# Side-chain choices in a minibinder for a Leptospiraceae protein

The target is a transglutaminase-like domain-containing protein from Leptospiraceae.

Target sequence, possibly one domain of the protein: MAYDNMKITIVDLESYKQTVDECRRIAREHRDDILPYLSSRTNLFDWYNVIRSLQYVADPVGLETISRPAYTLLRYWNGPRDCDDKTVLILSFCYLHEIPCRMIVCGQTPAPHHIYPEVKLNVWMPADATYPHRSVFGRRLYSEVFREVFDA

Starting minibinder: SAEERIEEMVKEAADILKRVGHDPAYQAARSNISMVVSAFRYAREDDDDDDDEEDAEYYISLIRQIVEDYAARARQ

Backbone model:
């Protein structure tokens, strides 16, 4: 059994497009991982706040990882929980509930450094759950000198 | 105040949505507005920032956009 595929995916630091592709793949393939955490009444904002409350844990230096939702959600998970992991969790909910969603790659300089989801609630709005205290539903975290939109 | 402005916009939005339609899209738009209002209120409770008026204006803009999108689609 290929257990290394079931927990963490490692991506090339040189390509943010690879990060986008892997976030999409993992969310599509493993969205059911979030089901034990949902009730029939959990809406997107409820889920957003659950994900925002997860402690931010940056990737190890020099190693970009994207974790499967089942592991990111564990209370005792000692692996990363950074912007791409949080993005996967929001996309997973959107896929399960057929909410239109997409990914934004952005940077405060021409060099991108951040990824987050947008969700379409009549209009596109940010659902960036990266930081427990700084992140606010509906608002961007950073000025976006670089911005590129990707289909989810 | 910022809270009063949000409440006023929510009331205006509800009246507009009711006049335009009563279908499932109406319920979705109402739900989406409710989530935006909750986000505004949550952000205020979590942050002591003095720029509440700028925050309110941003969320009012989102509510307005939701209403305009629904009204445009309902006319088709």
């Amino acid at each position: 059994m290929a257990y290394d595929n079931m927990k963490i995916t490692i991506v090339d630091l040189e390509s943010y497009k690879q990060t986008v592709d892997e976030c999409r793949r993992i969310a599509r393939e493993h969205r059911d991982d979030i089901l034990p955490y949902l009730s029939s009444r959990t809406n997107l904002f409820d889920w957003y706040n659950v994900i925002r409350s997860l402690q931010y844990v940056a990737d190890p230096v020099g190693l970009e990882t994207i974790s499967r939702p089942a592991y990111t959600l564990l209370r005792y998970w000692n692996g990363p929980r950074d912007c791409d992991d949080k993005t996967v969790l929001i996309l997973s909910f959107c896929y399960l509930h057929e909410i239109p969603c997409r990914m934004i790659v952005c940077g405060q300089t021409p060099a991108p450094h951040h990824i987050y989801p947008e969700v379409k609630l009549n209009v596109w709005m940010p659902a960036d759950a990266t930081y427990p205290h700084r992140s606010v539903f509906g608002r961007r975290l950073y000025s976006e000198v670089f911005r590129e939109v990707f289909d989810a | 105040s910022a809270e009063e402005r949000i409440e006023e916009m929510v009331k205006e939005a509800a009246d507009i949505l009711k006049r335009v339609g009563h279908d499932p899209a109406y319920q979705a738009a109402r739900s989406n507005i409710s989530m935006v209002v909750s986000a505004f209120r949550y952000a205020r409770e979590d942050d002591d920032d003095d720029d509440d008026e700028e925050d309110a204006e941003y969320y009012i803009s989102l509510i307005r956009q939701i209403v305009e999108d629904y009204a445009a689609r309902a006319r088709q």

Every structure here is a prediction, and every effect on binding comes from a model's assessment of the interface, not from measurement.

## 1. What happens when the binder's Asp50 changes to Glu?

Predicted affinity stays about the same, so the starting design remains the parent, the best design so far and the basis for the next trial. Position 50 lies in a loop, where neither side chain makes a lasting contact with the target. Glu keeps the negative charge and adds one carbon, a difference the interface probably never senses.

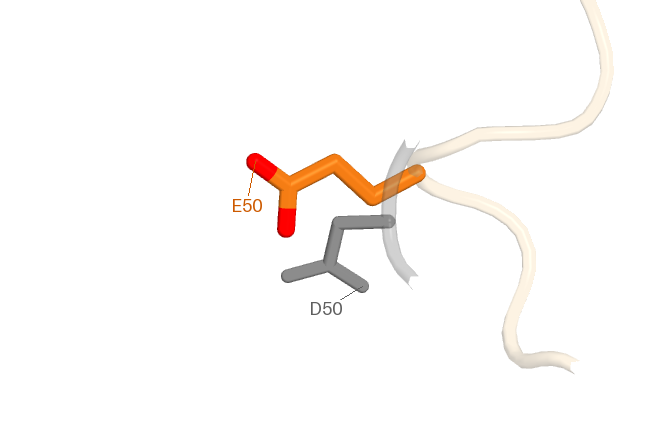
Asp50 to Glu, with the old side chain gray and the new one orange; target residues, blue in the close-ups, are too distant to appear here. Throughout, dashed lines are the polar contacts of just the one model drawn; only those that persist from model to model count as bonds in the text.

## 2. How does the binder fare with Asn32 to Val in helix 2?

The substitution is disfavored by the calculation and is dropped. Asn32 rests against the target's Leu121 and hydrogen-bonds to its Asn122. Valine could offer a nonpolar surface to the leucine, but its side chain cannot form that bond. The missing polar group is a plausible cause, though the variant's placement is too uncertain to show new contacts.

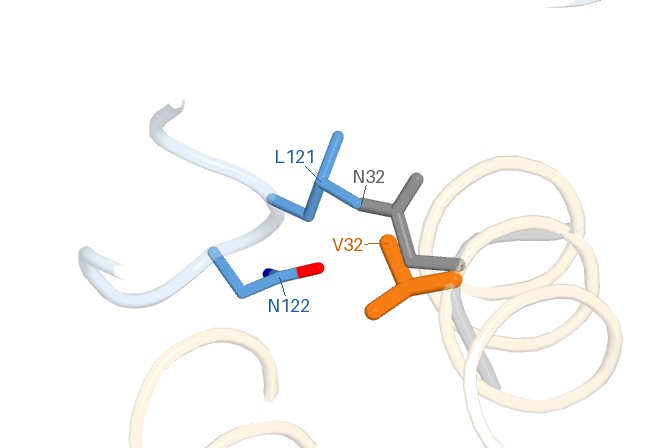
Asn32 to Val, overlaid on the parent's pose beside target Leu121 and Asn122.

## 3. What comes of pairing Ala39 to Leu with Asp69 to Thr?

This variant is predicted to bind far more weakly, and the parent stays. Ala39, in helix 2, sits against the target's Phe45 and Phe137, while Asp69, in helix 3, hydrogen-bonds to the target's Asn122. Leucine may crowd the two rings, and threonine may be a poor stand-in for the carboxylate. The model cannot place the variant reliably, and either substitution could be responsible.

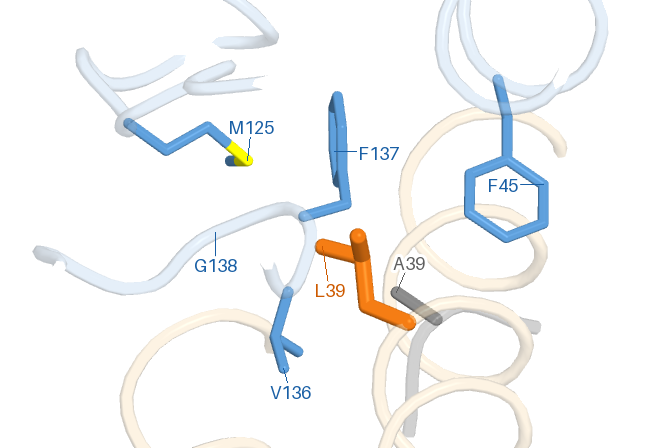
Ala39 to Leu, overlaid on the parent's pose near target Phe45, Met125 and Phe137.

## 4. What does Ile66 to Tyr do in helix 3?

Predicted affinity decreases sharply, so isoleucine is kept. Ile66 lies against the target's Asn122 and Met125. Tyrosine brings a long, rigid ring that probably does not fit the same space, although no dependable binding arrangement emerges to confirm a clash.

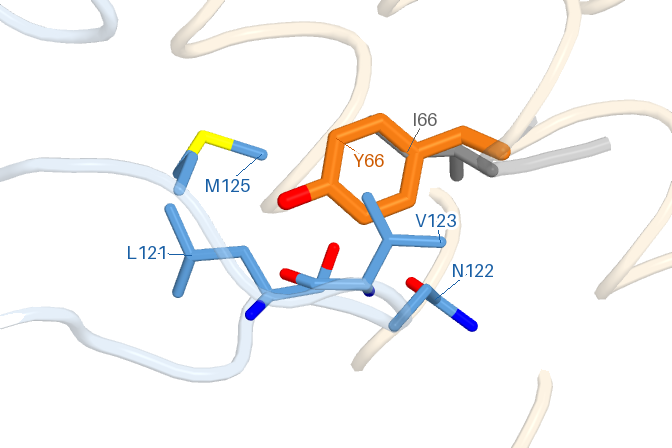
Ile66 to Tyr, overlaid on the parent's pose among target Leu121, Asn122, Val123 and Met125.

## 5. How do Asp46 to Asn and Tyr59 to Arg work together?

The pair is computed to be strongly unfavorable and is discarded. The binder's Asp46, in helix 2, only grazes the target's His133. Tyr59, in helix 3, does more: it hydrogen-bonds to the backbone of target Phe137 and leans against target Arg139. An arginine here would put a positive charge beside another. That makes position 59 the likelier culprit, but this trial cannot separate the two, and the variant's position on the target is unresolved.

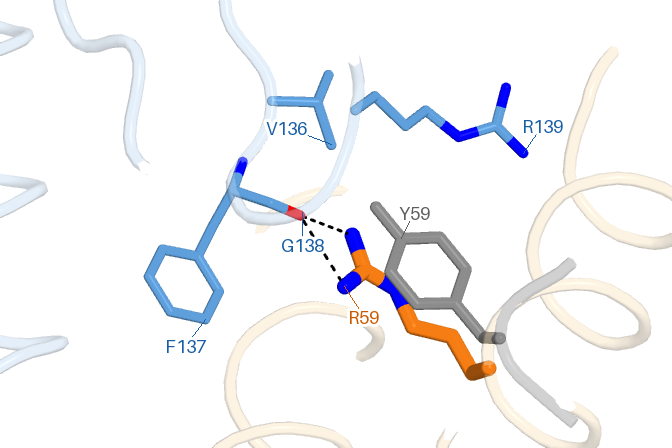
Tyr59 to Arg, with target Val136, Phe137, Gly138 and Arg139.

## 6. What follows from Ser38 to Thr plus Asp69 to Val?

The design ranks far worse, leaving the parent in place. Ser38, in helix 2, touches the target's Phe45, and Asp69 both touches and hydrogen-bonds to the target's Asn122. Valine cannot make that bond, and both new residues branch close to the backbone, which tends to suit helices poorly. With no trustworthy model of the complex, these remain possible explanations. Asp69 has now been replaced in two large setbacks, though never on its own.

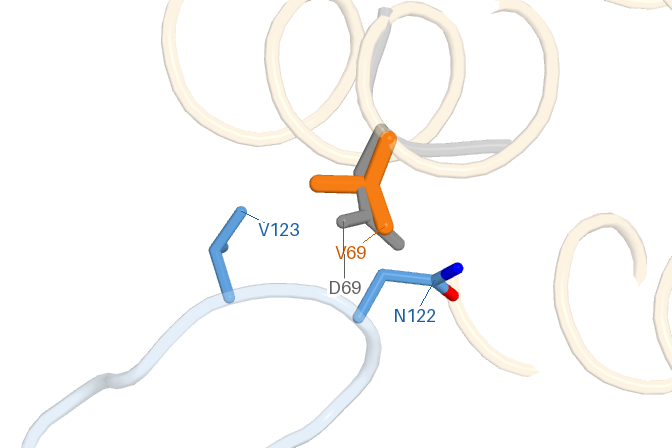
Asp69 to Val, overlaid on the parent's pose next to target Asn122 and Val123.

## 7. What is the effect of Tyr58 to Glu with Ile66 to Val?

The calculation strongly disfavors these two helix 3 substitutions, and neither is kept. Tyr58 covers the target's Gly138 and Arg139 and hydrogen-bonds to the Gly138 backbone. Glutamate might attract the arginine, but it lacks both the broad ring and the hydroxyl donor. Valine, meanwhile, has less surface to offer target Asn122 and Met125. Either loss could matter, and the variant docks too uncertainly to tell.

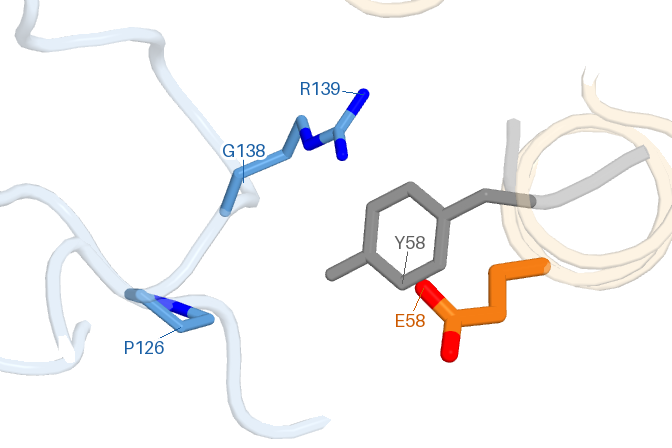
Tyr58 to Glu, with target Pro126, Gly138 and Arg139.

## 8. Where do Asp55 to Thr and Arg73 to Lys leave the design?

Predicted affinity increases, and both helix 3 substitutions pass into the new parent. Asp55 forms a salt bridge with the target's Arg139, which Thr55 merely brushes. Arg73 has a marginal contact with the target's Asn122, and Lys73 has no consistent partner. These contacts do not explain the gain, and neither substitution can take sole credit. Evidently a design can lose a salt bridge and still rank better.

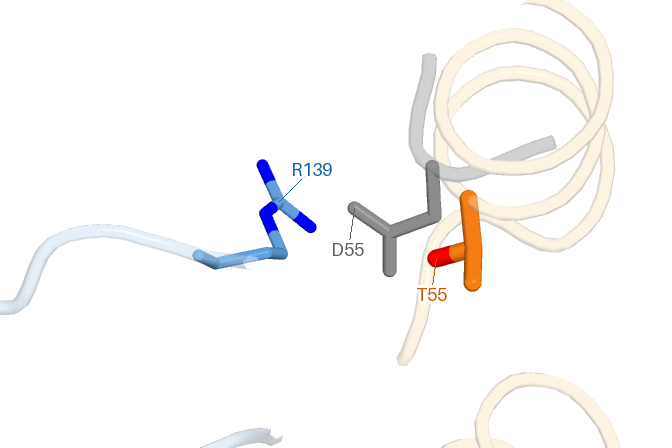
Asp55 to Thr, beside target Arg139.

## 9. How does the interface respond to Met35 to Ile?

The variant is predicted to bind more tightly and becomes the parent. In helix 2, Met35 nestles against the target's Phe45 and Leu121. Ile35 keeps both contacts and also reaches the target's Phe137. Its compact, branched hydrocarbon seems to fill this hydrophobic patch better than the flexible chain of methionine.

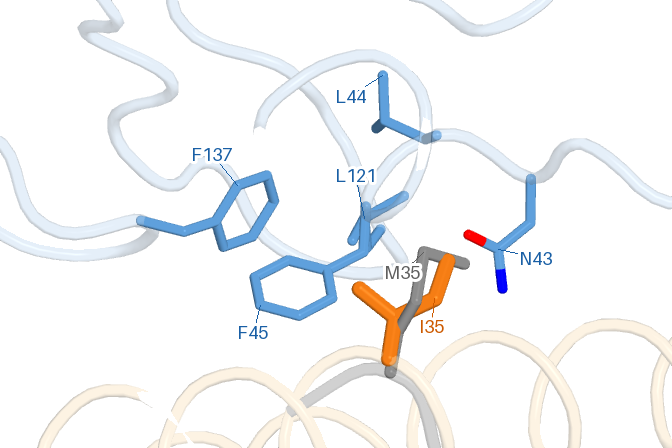
Met35 to Ile, among target Asn43, Leu44, Phe45, Leu121 and Phe137.

## 10. What about Tyr42 to Gln, farther along helix 2?

This substitution is favored by the calculation and is carried forward. Tyr42 lies against the target's Phe45 and Arg52. Gln42 still touches Phe45 but exchanges the arginine contact for a hydrogen bond to the target's Asn49. Here the hydrophobic patch meets polar residues, and a slim, flexible side chain with a polar tip may suit that boundary better than a ring.

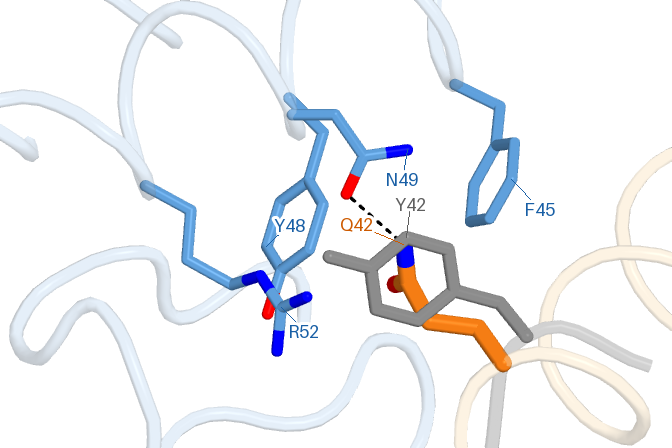
Tyr42 to Gln, with target Phe45, Tyr48, Asn49 and Arg52.

## 11. What changes with Gln42 to Lys?

The design ranks about the same, so glutamine stays. Lys42 maintains the contact with target Phe45, but it loses the hydrogen bond to target Asn49 and brings a positive charge near target Arg52. Neither apparent drawback registers in the outcome. This suggests that the slender shape common to Gln and Lys matters more than that particular bond.

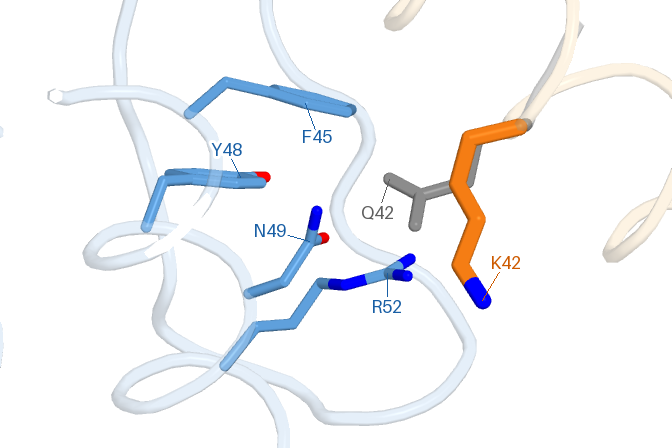
Gln42 to Lys, with target Phe45, Tyr48, Asn49 and Arg52.

## 12. What if Gln42 to Tyr and Thr55 to Asp restore two starting residues?

Predicted affinity decreases steeply, and the parent is unchanged. Tyr42 touches the target's Phe45 and Arg52, hydrogen-bonding to the arginine instead of to Asn49, and Asp55 regains its salt bridge with target Arg139. Elsewhere, the binder's Asp46 loses a salt bridge that it makes with Arg52 in the parent. Tyrosine may get in the way of that pairing. The direction agrees with trials 8 and 10, but the loss cannot be divided between the two reversions.

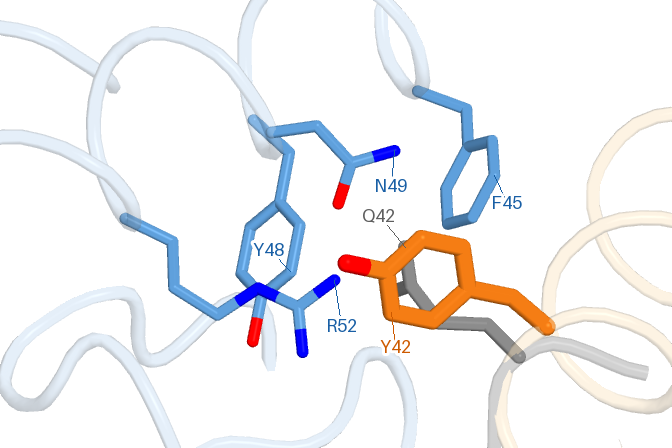
Gln42 to Tyr, with target Phe45, Tyr48, Asn49 and Arg52.

## 13. How does the combination of Ser38 to Arg and Ile66 to Met perform?

It is computed to be highly unfavorable and is set aside. Arg38 keeps the contact with target Phe45 and adds a salt bridge to the target's own Asp46. Met66 touches target Leu121, Asn122 and Val123, whereas Ile66 in this parent touches only Asn122. The binder's Thr55 also gains contact and a hydrogen bond with target Arg139. Nothing in these additions accounts for the decline, a reminder that more contacts need not mean tighter predicted binding.

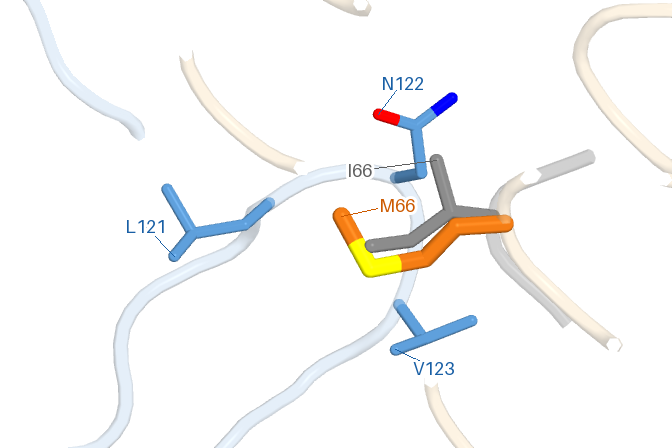
Ile66 to Met, beside target Leu121, Asn122 and Val123.

## 14. What does Tyr59 to Arg do by itself?

The variant is predicted to bind much more weakly, so tyrosine remains. The model finds no convincing way to seat it on the target. Arginine removes the hydroxyl that bonds to the backbone of target Phe137 and the ring that lies against target Arg139, and it may repel that arginine too. This substitution alone is enough for a large loss in the present parent, which strengthens the suspicion raised in trial 5.

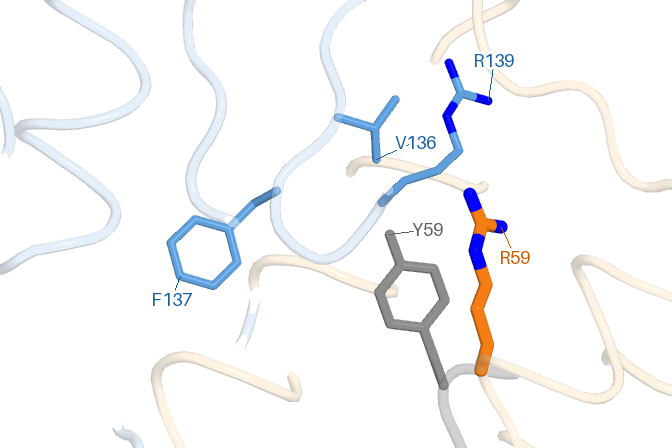
Tyr59 to Arg, with target Val136, Phe137 and Arg139.

## 15. What results from Asp23 to Gly together with Asp46 to Glu?

The design ranks better and becomes the parent, with both substitutions. Binder position 23 is in a loop and makes no persistent target contact as either residue. In helix 2, Glu46 preserves the salt bridge to the target's Arg52, and the binder's Gln42 gains a hydrogen bond to that same arginine. The longer acid may position Arg52 to serve both partners, although glycine could also help by easing the loop's turn.

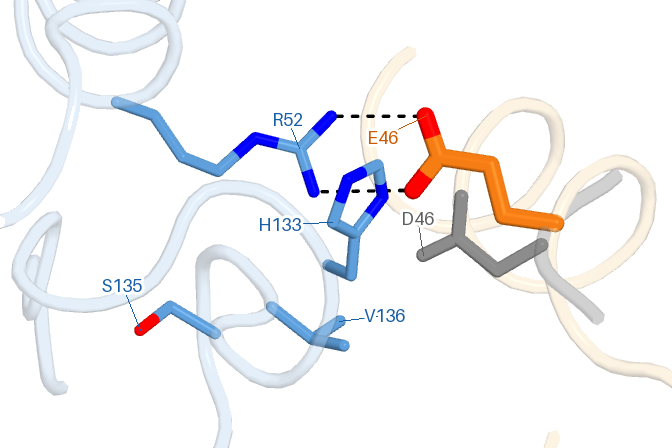
Asp46 to Glu, with target Arg52, His133, Ser135 and Val136.

## 16. How is Tyr59 to Gln received?

It is disfavored by the calculation and is not retained. Gln59 lacks the hydrogen bond to the backbone of target Phe137 and only skims target Arg139. The binder's neighboring Tyr58 also loses its close fit against target Gly138 and Arg139. Since a neutral replacement ranks worse too, charge repulsion is unlikely to be the whole story at position 59. The tyrosine probably both grips the loop and steadies its neighbor.

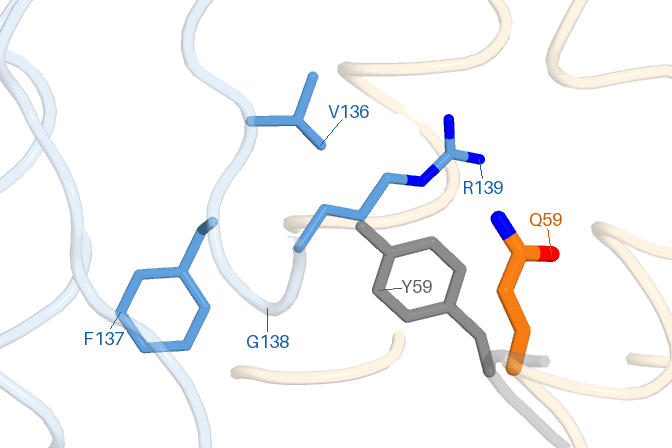
Tyr59 to Gln, with target Val136, Phe137, Gly138 and Arg139.

## 17. What difference does Ser38 to Asp make?

Predicted affinity is essentially unchanged, and serine stays. Asp38 touches the target's Phe45 as serine does. The binder's Gln42 loses its hydrogen bond to target Arg52 with no evident penalty, so that bond may contribute little. Position 38 appears to accept a small polar residue with or without a negative charge.

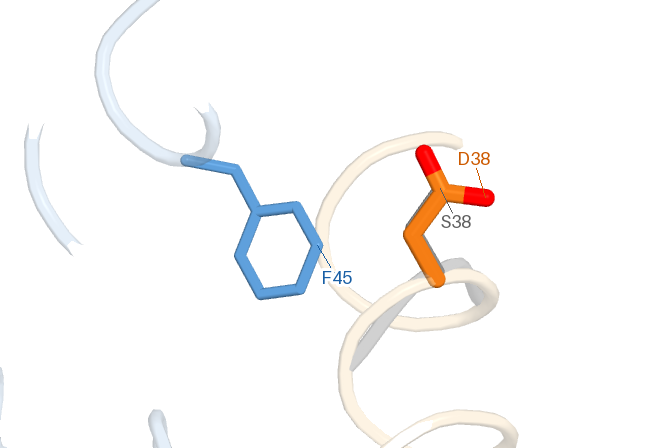
Ser38 to Asp, beside target Phe45.

## The best design and what the target asks of a binder

The best design overall comes from trial 15. It carries Asp23 to Gly, Met35 to Ile, Tyr42 to Gln, Asp46 to Glu, Asp55 to Thr and Arg73 to Lys. It ranks far better than the starting design, and its interface is predicted with confidence.

Final sequence: SAEERIEEMVKEAADILKRVGHGPAYQAARSNISIVVSAFRQAREEDDDDDDEETAEYYISLIRQIVEDYAAKARQ

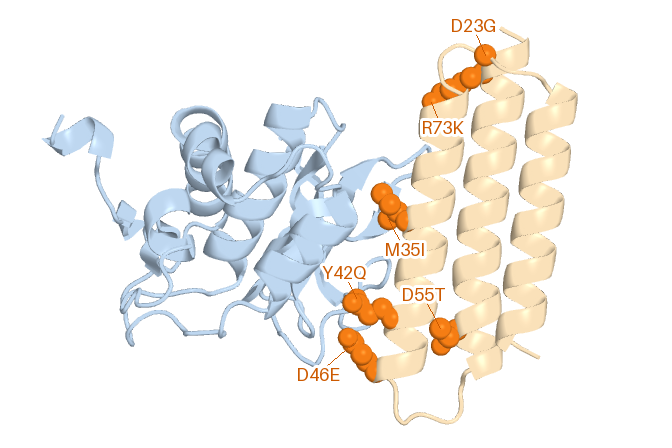
The whole final complex, with the target pale blue, the binder pale orange and the side chains that differ from the start as orange spheres.

On the target's hydrophobic patch of Phe45, Leu121 and Phe137, the predictions favor isoleucine at binder position 35. Beside it, the binder's Ala39 meets both phenylalanines and is best left small, though leucine is tested only in a pair. Serine or aspartate serves at position 38. Toward target Asn49 and Arg52, the calculation prefers a flexible Gln or Lys at binder position 42 over tyrosine, and the best design has Glu46 pairing with the arginine.

Along the target's loop from Phe137 to Arg139, the binder's Tyr58 and Tyr59 supply rings and hydrogen bonds to the backbone, with the firmer evidence for Tyr59. Binder position 55 need not be acidic, and in the final model the binder's Glu54 makes the salt bridge to Arg139.

Around target Asn122, the predictions favor keeping the binder's hydrogen-bonding Asn32 and Asp69, the latter on evidence from paired substitutions only, with isoleucine at position 66. The binder's Val36 and Leu62 meet target Met125, and its Gln65 meets target Val123, but these three are untested.

The changes the predictions argue against most directly are valine at binder position 32, tyrosine at 66, and arginine or glutamine in place of Tyr59. An added salt bridge or a longer set of contacts is not, by itself, a reason to expect tighter binding to this target.